# Designing a nanobody against ribosomal protein bS20

A lone tyrosine, the only one in the target, sits on a helix at the site where this nanobody is modelled to bind. The target is small ribosomal subunit protein bS20 from Chloroflexota. Every structure here is computer-generated, and every binding effect is predicted from those structures rather than measured.

Target sequence: MPNRKQGNKAARTAERKRLRNRLVRRSVKTLVTKAKSAVDAREESAYQKTKLAISSVDKAVSKGVIHRNKGARLKSLLMRNLGKGQGATG

Starting nanobody: QVQLQESGGGLVQAGGSLRLSCAASGTTISTYNSGWYRQAPGKEREFVAAIYRDGWTIYADSVKGRFTISRDNAKNTVYLQMNSLKPEDTAVYYCAVSRSNFPSRRGYDYWGQGTQVTVSS

Structure prediction before any mutation:
């Protein structure tokens, strides 16, 4: 039984990291959704919300919470959505 | 008395490059968001690229990776570097500026007169 104390500390640390990573992913999803909604609604704040969403994606990639390729795809989508709003007729 | 003057258009072979310039007078270009639009005959004017006051850039899907928008504040000029040109890039190119972060085409404060870009096969 002597190595259970080291295993329990490692398990608690891993669990705290999993919970934090899930909160980060959830926050990124929320910011991405808000940015897309702002572009669709043609809000003046759409630009700033898009920047915020991209910043959150970059931070999540840096922390290893989301894969670099998924991060690049999310940023590309956010920038494309903002660009479509600039050229929309309606 | 704000004026935008485009230059750098012309005839180029497919695969070639052109650099468009939009020189501003009567204002400081860096206080505006700036954009490039294009219009081919019989088609609606379409978004090409924009650079925001803080230097952020966005592009239409059709030009991403081939075109680069930039700004030189010392020269009071916005540029569009166009590489790997295709016949479908043939259009009149317009620069425009707005203080809004989300202007419609009709909501831009000032427009240039346009410069013709023709890309031959």
């Amino acid at each position: 039984m002597p190595n259970r104390k080291q295993g329990n500390k490692a398990a608690r640390t891993a669990e705290r990291k999993r919970l934090r990573n899930r909160l980060v992913r959830r926050s990124v999803k929320t910011l991405v959704t808000k940015a897309k909604s702002a572009v669709d609604a043609r809000e003046e704040s759409a630009y700033q919300k898009t920047k915020l969403a991209i910043s959150s994606v970059d931070k999540a990639v840096s922390k290893g919470v989301i894969h670099r390729n998924k991060g690049a795809r999310l940023k590309s989508l956010l920038m494309r959505n903002l660009g479509k709003g600039q050229g929309a007729t309606g | 008395q704000v004026q935008l003057q485009e230059s750098g258009g012309g005839l180029v072979q497919a695969g070639g490059s052109l650099r468009l310039s939009c020189a501003a007078s009567g204002t400081t270009i860096s206080t505006y968001n700036s954009g490039w639009y294009r219009q081919a005959p019989g088609k609606e004017r379409e978004f090409v690229a924009a650079i925001y006051r803080d230097g952020w850039t966005i592009y239409a899907d059709s030009v991403k990776g081939r075109f680069t928008i930039s700004r030189d504040n010392a020269k009071n000029t916005v540029y569009l570097q166009m590489n790997s040109l295709k016949p479908e890039d043939t259009a009149v190119y317009y620069c425009a500026v707005s203080r809004s972060n989300f202007p419609s085409r009709r909501g831009y404060d000032y427009w240039g007169q346009g410069t013709q870009v023709t890309v031959s096969s």

Numbering is sequential along each chain, with no antibody scheme applied. Initially, the nanobody's CDR2 faces target Tyr47, Lys51 and Leu82, its CDR3 reaches toward Arg42 and Glu44, and its framework meets Arg80 and Gln86. All mutations are in the nanobody, and each candidate is built from and compared with the current lead.

## Ser104 to Gly and Arg105 to Ala

This CDR3 pair scores above the start and becomes the current lead. The old residues only graze the target, at Arg42 and Thr89, and the new ones touch it lightly too. Less bulk and positive charge near target Arg42 may help, though neither mutation is tested alone.

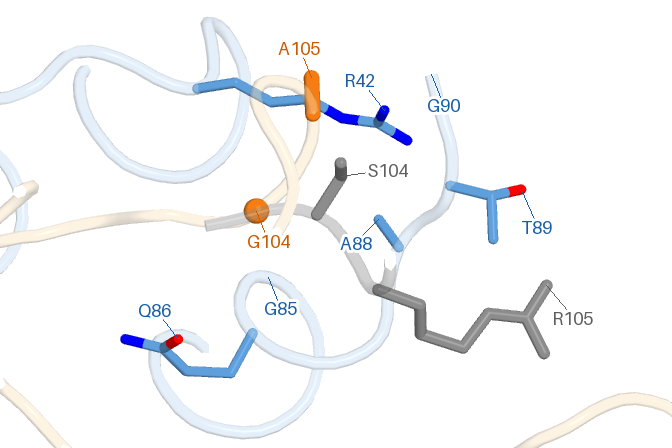
Ser104 to Gly and Arg105 to Ala near target Arg42 and Gln86, with old side chains gray, new ones orange and target residues blue. These views use one predicted model apiece and draw its polar contacts as dashes; some don't hold up in repeat predictions, and the text doesn't count them.

## Trp56 to Phe, Ile58 to Ala and Pro103 to Tyr

The candidate scores far below the current lead, with no reliable docked structure. In the lead, Trp56 lies against target Tyr47, Lys51, Ile54 and Leu82, Ile58 against Leu82 and Gln86, and Pro103 against Gln86. Shrinking both CDR2 side chains may leave this largely nonpolar patch underfilled.

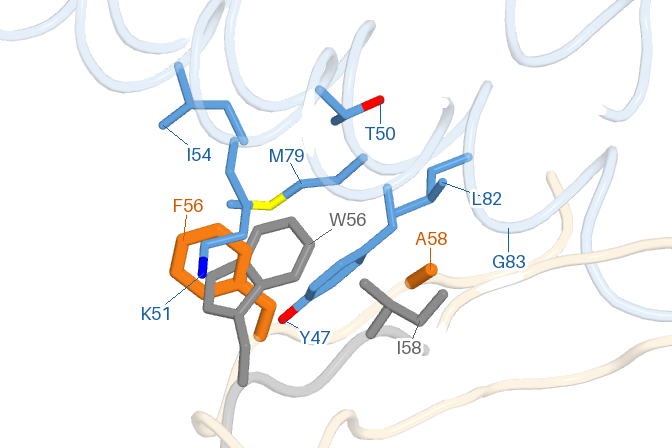
Trp56 to Phe and Ile58 to Ala beside target Tyr47, Ile54 and Leu82.

## Asp54 to Gln, Trp56 to Ile and Phe102 to Arg

These mutations are predicted to weaken binding greatly, and the placement becomes uncertain. They remove Asp54's salt bridge to target Lys51, Trp56's broad ring, and the Phe102 ring that nestles among target Val39, Arg42, Ala46 and Leu82. Any of these losses could matter.

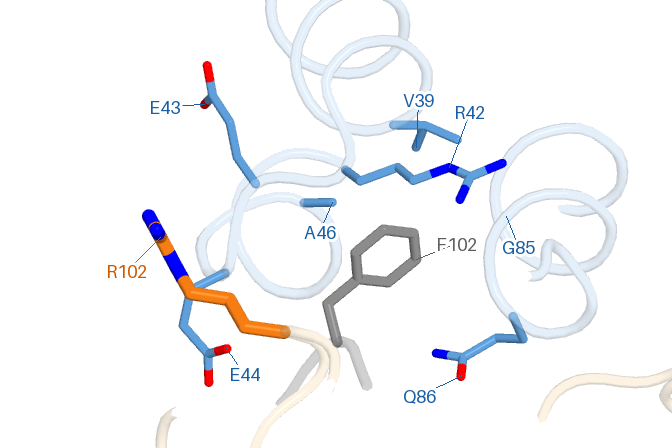
Phe102 to Arg, overlaid on the earlier pose, near target Val39, Arg42 and Ala46.

## Trp56 to Tyr and Ile58 to Phe

Much weaker binding is predicted. Tyr56 keeps only target Tyr47, giving up Lys51, Ile54 and Leu82, while Phe58 still covers Leu82 and Gln86 and adds Gly83. The smaller ring at 56 is the likelier cause, and a new salt bridge from nanobody Arg106 to target Glu44 does not compensate.

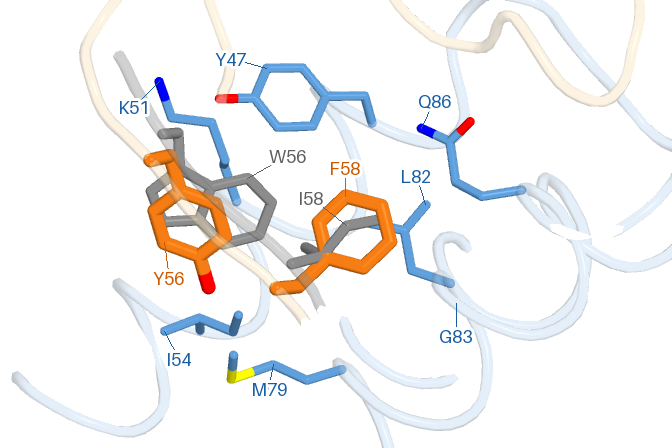
Trp56 to Tyr and Ile58 to Phe against target Tyr47, Lys51 and Leu82.

## Asp54 to Trp

This single mutation scores far below the current lead and yields no dependable pose. Asp54 hydrogen-bonds to target Tyr47 and pairs with Lys51, so a bulky, uncharged ring probably forfeits a good polar match.

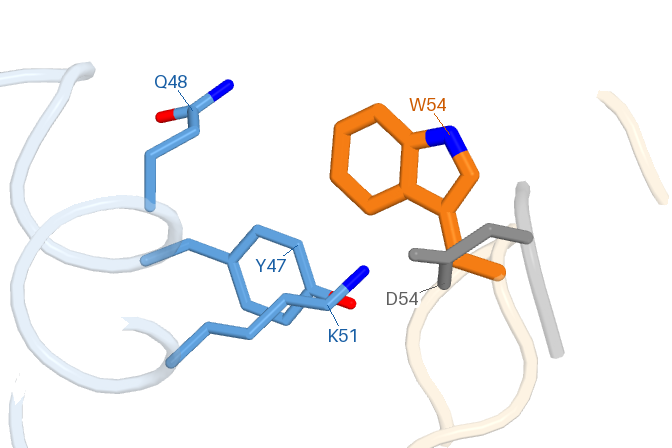
Asp54 to Trp next to target Tyr47, Gln48 and Lys51.

## Phe102 to His

The candidate is predicted to bind more weakly. His102 retains target Ala46 and Gly85 but loses Val39, Arg42, Leu82 and Gln86. Despite new hydrogen bonds elsewhere, the smaller, more polar ring seems a poorer fit for this pocket.

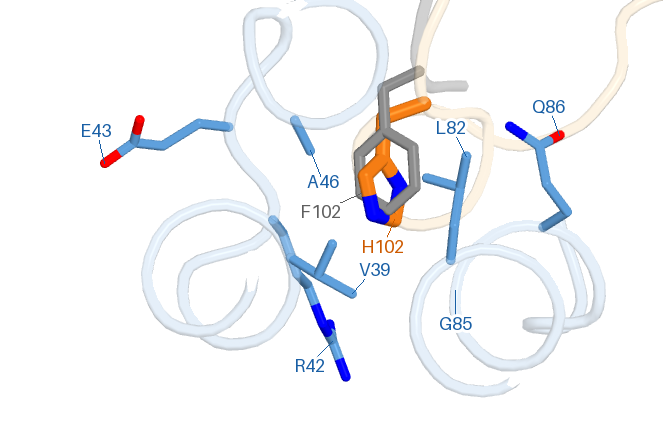
Phe102 to His among target Val39, Ala46, Leu82 and Gly85.

## Gly104 to Arg

Arginine here scores below glycine. Where Gly104 brushes target Gly85, Gln86 and Ala88, Arg104 presses on Gly85 and Arg42, bringing like charges together. Nanobody Phe102 also loses target Gln86, so both repulsion and crowding are plausible.

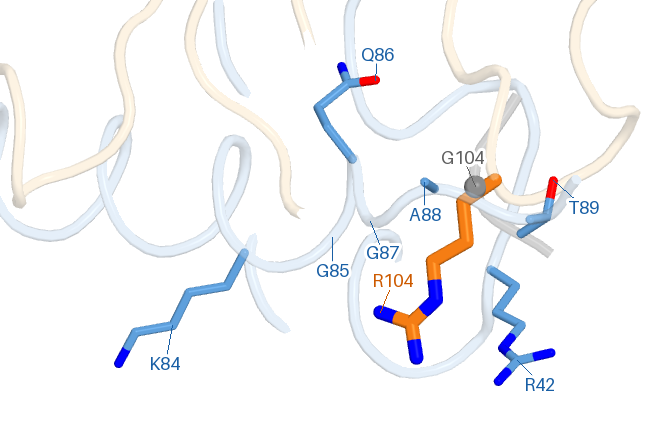
Gly104 to Arg beside target Arg42, Gly85 and Gln86.

## Tyr52 to Trp, Ile58 to Leu and Asn101 to Asp

Together these are predicted to strengthen binding, and the candidate becomes the current lead. Trp52 trades a hydrogen bond to target Gln86 for packing across Tyr47, Leu82 and Gln86. Leu58 keeps Leu82 and exchanges Gln86 for Met79 and Gly83. Asp101 preserves a backbone hydrogen bond to target Glu44, although their negative charges lie close, and nanobody Arg106 gains a salt bridge to that glutamate. Fuller nonpolar coverage may explain the gain, but the contributions cannot be separated.

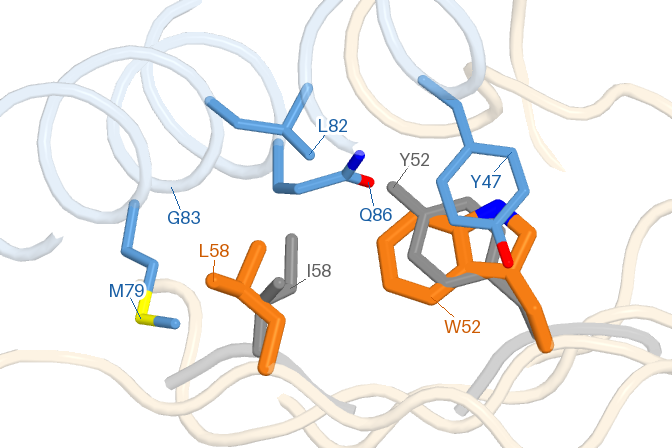
Tyr52 to Trp and Ile58 to Leu over target Tyr47, Met79 and Leu82.

## Asp54 to Val and Ser100 to Ala

This pair scores far below the current lead, with no convincing docking. Valine cannot reproduce Asp54's bonds to target Tyr47 and Lys51, and alanine lacks the hydroxyl with which Ser100 can bond to target Glu44.

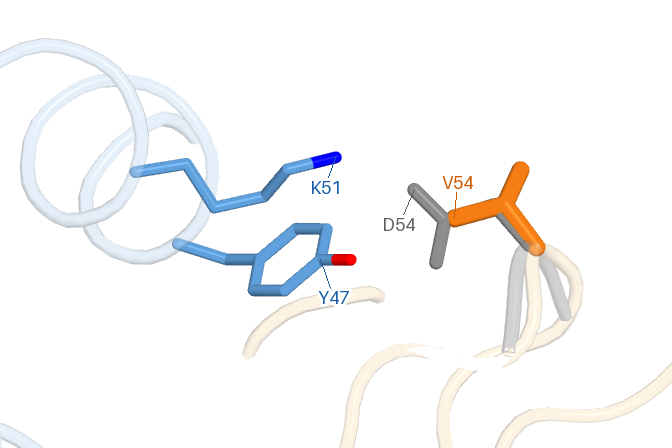
Asp54 to Val, overlaid on the earlier pose, by target Tyr47 and Lys51.

## Trp52 to Phe and Ala105 to Arg

The candidate is predicted to bind much more weakly. Phe52 reaches target Tyr47 but no longer Leu82 or Gln86. Arg105 rests on target Arg42, as alanine does, but carries a like charge, and nanobody Asp101 loses its backbone bond to target Glu44. Either mutation could be responsible.

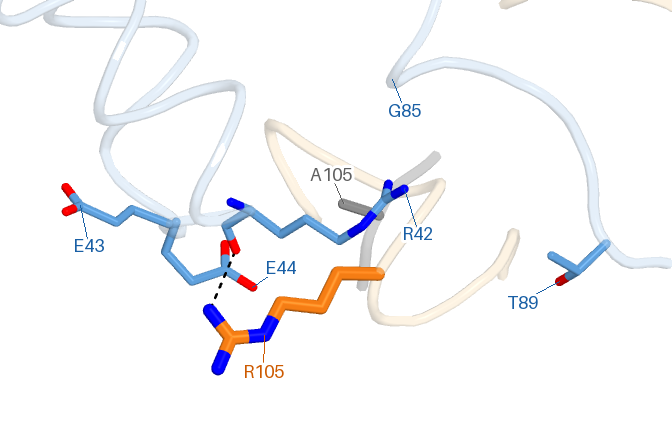
Ala105 to Arg near target Arg42, Glu44 and Thr89.

## Asp54 to Leu, Ser100 to Pro and Pro103 to Tyr

Predicted binding weakens sharply, and no pose is trustworthy. The side chains that bond to target Tyr47, Lys51 and Glu44 are gone again. Pro103 only skims target Gln86, but relocating a proline could also reshape CDR3.

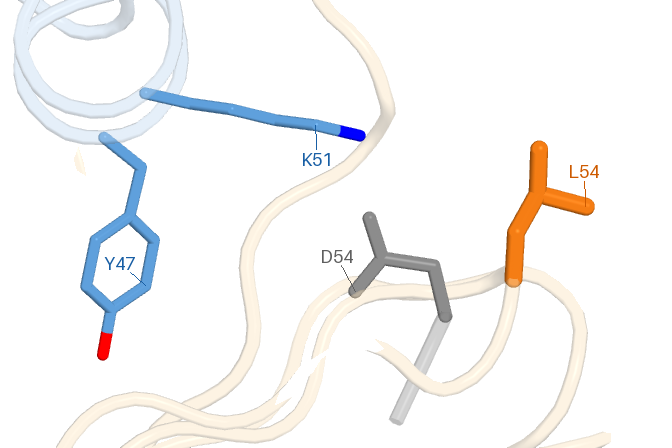
Asp54 to Leu facing target Tyr47 and Lys51.

## Trp52 to Leu, Gly104 to Val and Ala105 to Arg

This combination scores far below the current lead and cannot be placed reliably. Leucine offers less surface than Trp52 to target Tyr47 and Leu82. Valine may strain the loop where Gly104's backbone now bonds to target Gln86, and arginine returns a positive charge beside target Arg42.

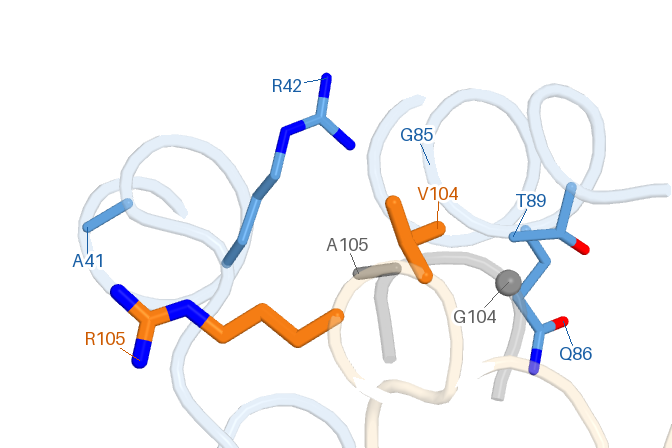
Gly104 to Val and Ala105 to Arg near target Arg42 and Gln86.

## Trp52 to Tyr and Arg106 to Leu

These mutations are predicted to weaken binding greatly. Tyr52 keeps target Tyr47 and regains the hydrogen bond to Gln86, but lets go of Leu82. In CDR3, Leu106 finds no stable partner to replace the salt bridge with target Glu44, and Ala105 leaves target Arg42.

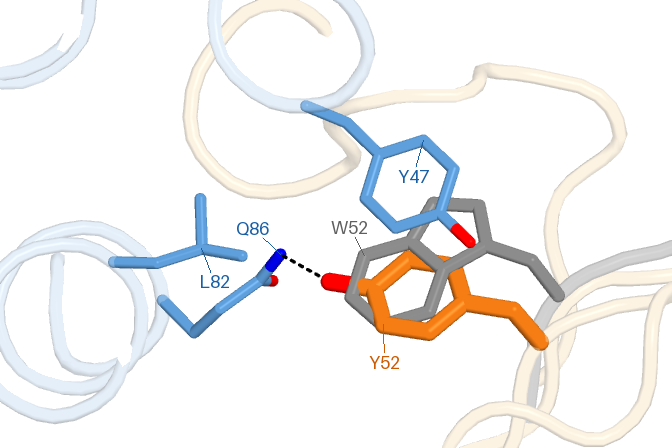
Trp52 to Tyr beside target Tyr47, Leu82 and Gln86.

## Trp52 to Met, Trp56 to Leu and Asp101 to Glu

The candidate scores far below the current lead, without a credible pose. Both tryptophans covering target Tyr47 and Leu82 give way to smaller side chains, probably eroding the packing. Glu101 also keeps a negative charge at the position next to target Glu44.

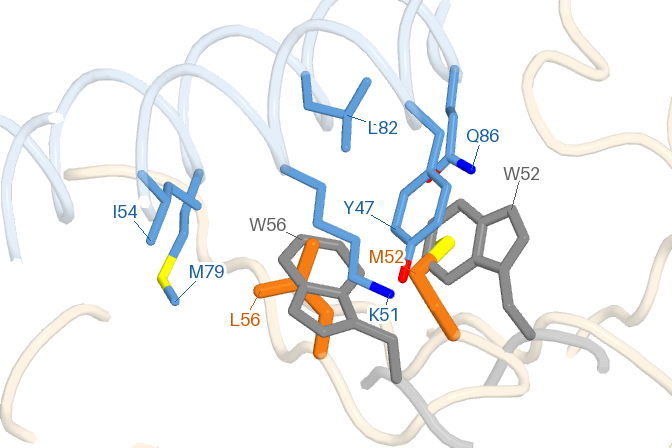
Trp52 to Met and Trp56 to Leu around target Tyr47 and Leu82.

## Leu58 to Asn and Gly104 to Leu

Much weaker binding is expected, and the docking is unresolved. Polar asparagine likely suits target Met79, Leu82 and Gly83 poorly, while leucine adds bulk where Gly104's backbone approaches target Gln86.

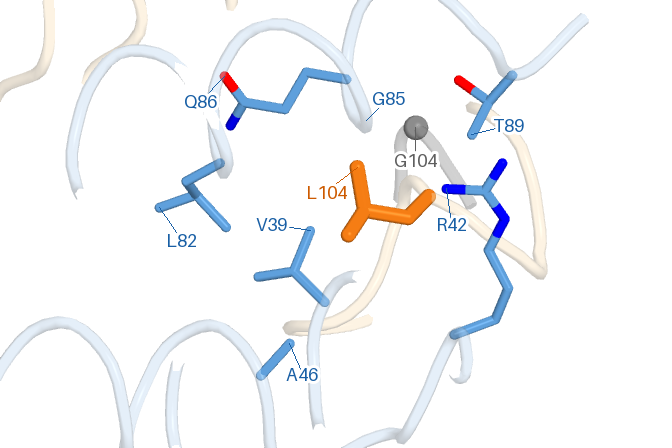
Gly104 to Leu near target Arg42, Gly85 and Gln86.

## Trp52 to Tyr and Arg106 to Trp

This pair scores below the current lead. Tyr52 again bonds to target Gln86 but misses Leu82. Trp106 replaces the salt bridge with packing on target Glu44 and a hydrogen bond to the backbone of Arg42. The drop is smaller than with Tyr52 and Leu106, suggesting that a hydrogen-bonding ring suits position 106 better than leucine.

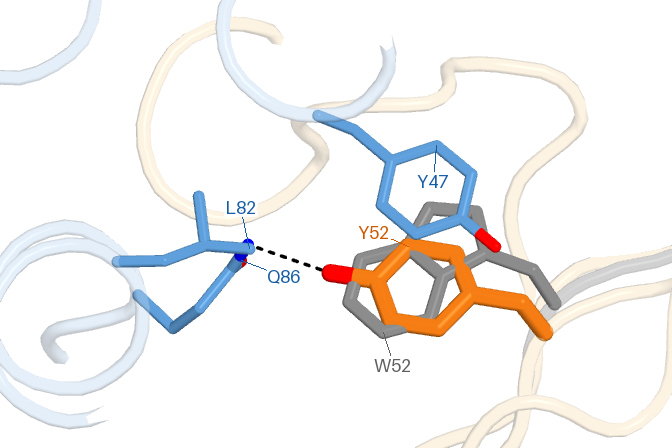
Trp52 to Tyr against target Tyr47, Leu82 and Gln86.

## Ser100 to Glu

The mutation is predicted to weaken binding. Ser100's hydrogen bond to target Glu44 disappears, and Glu100 makes no lasting contact, perhaps because the acids repel. The nanobody shifts, with its framework Tyr37 and Phe47 moving from target Gln86 to Leu82.

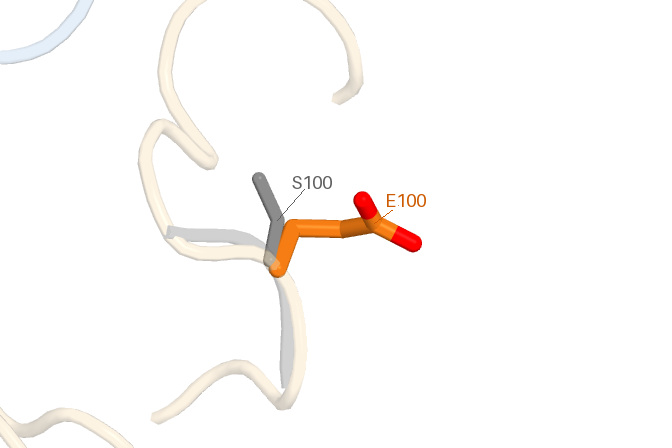
Ser100 to Glu, with the old nanobody overlaid on the new pose and no target residue close enough to draw.

## Arg106 to His

This candidate is predicted to bind more tightly and becomes the current lead. His106 gives up the salt bridge, instead resting on target Glu44 and hydrogen-bonding to the backbone of Arg42. Nanobody Gly104 gains a backbone bond to Arg42, and the charges of nanobody Asp101 and target Glu44 are no longer close. The compact ring may let CDR3 settle more comfortably.

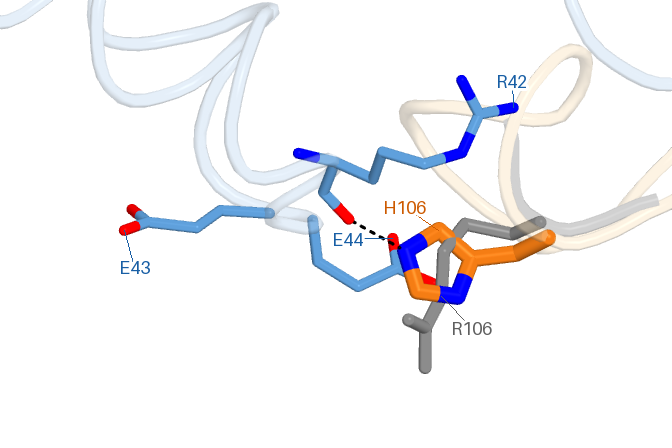
Arg106 to His beside target Arg42, Glu43 and Glu44.

## Asp54 to Gly, Ser100 to Tyr and Phe102 to Leu

The candidate scores far below the current lead, and its position is uncertain. It sacrifices Asp54's bonds to target Tyr47 and Lys51, the small hydroxyl side chain at target Glu44, and the ring beside target Val39 and Leu82. Their separate costs are unknown.

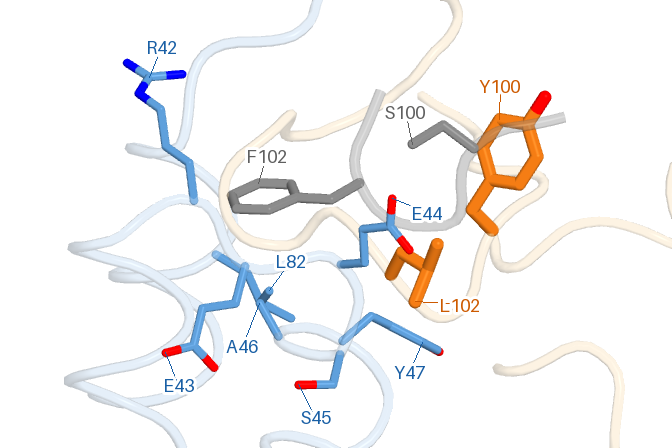
Ser100 to Tyr and Phe102 to Leu near target Glu44, Ala46 and Leu82.

## The final design

The best design carries Tyr52 to Trp, Ile58 to Leu, Asn101 to Asp, Ser104 to Gly, Arg105 to Ala and Arg106 to His. It scores far above the start, and its predicted interface is moderately confident.

Final nanobody: QVQLQESGGGLVQAGGSLRLSCAASGTTISTYNSGWYRQAPGKEREFVAAIWRDGWTLYADSVKGRFTISRDNAKNTVYLQMNSLKPEDTAVYYCAVSRSDFPGAHGYDYWGQGTQVTVSS

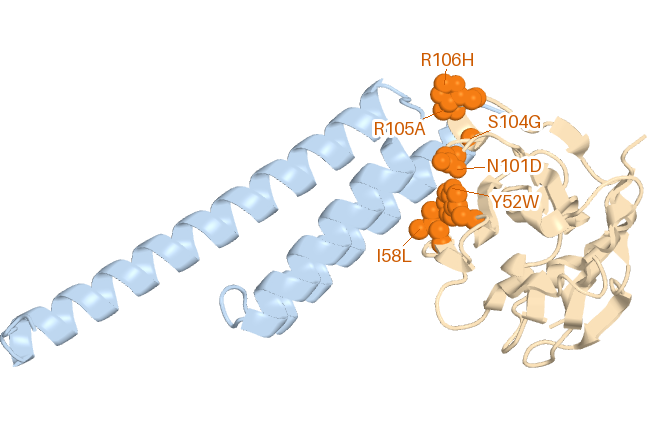
The final complex, with the target pale blue, the nanobody pale orange and side chains that differ from the start as orange spheres.

## What this target wants

The predictions favor broad nonpolar coverage of the target surface around Tyr47, Ile54, Met79 and Leu82, supplied by nanobody Trp52, Trp56 and Leu58, although those positions are only varied in combinations. Single mutations support Asp54 opposite target Tyr47 and Lys51, Ser100 at Glu44, and Phe102 in the pocket by Val39 and Ala46. Near target Arg42, they favor small residues at nanobody positions 104 and 105 and a compact hydrogen-bonding ring, histidine, at 106. Framework Tyr37, Phe47 and Asp61 contact target Gln86 and Arg80, but are never varied.

The predictions argue against shrinking the tryptophans, losing the acid at 54, placing an acid at 100 or a polar ring at 102, and adding bulk or positive charge at 104.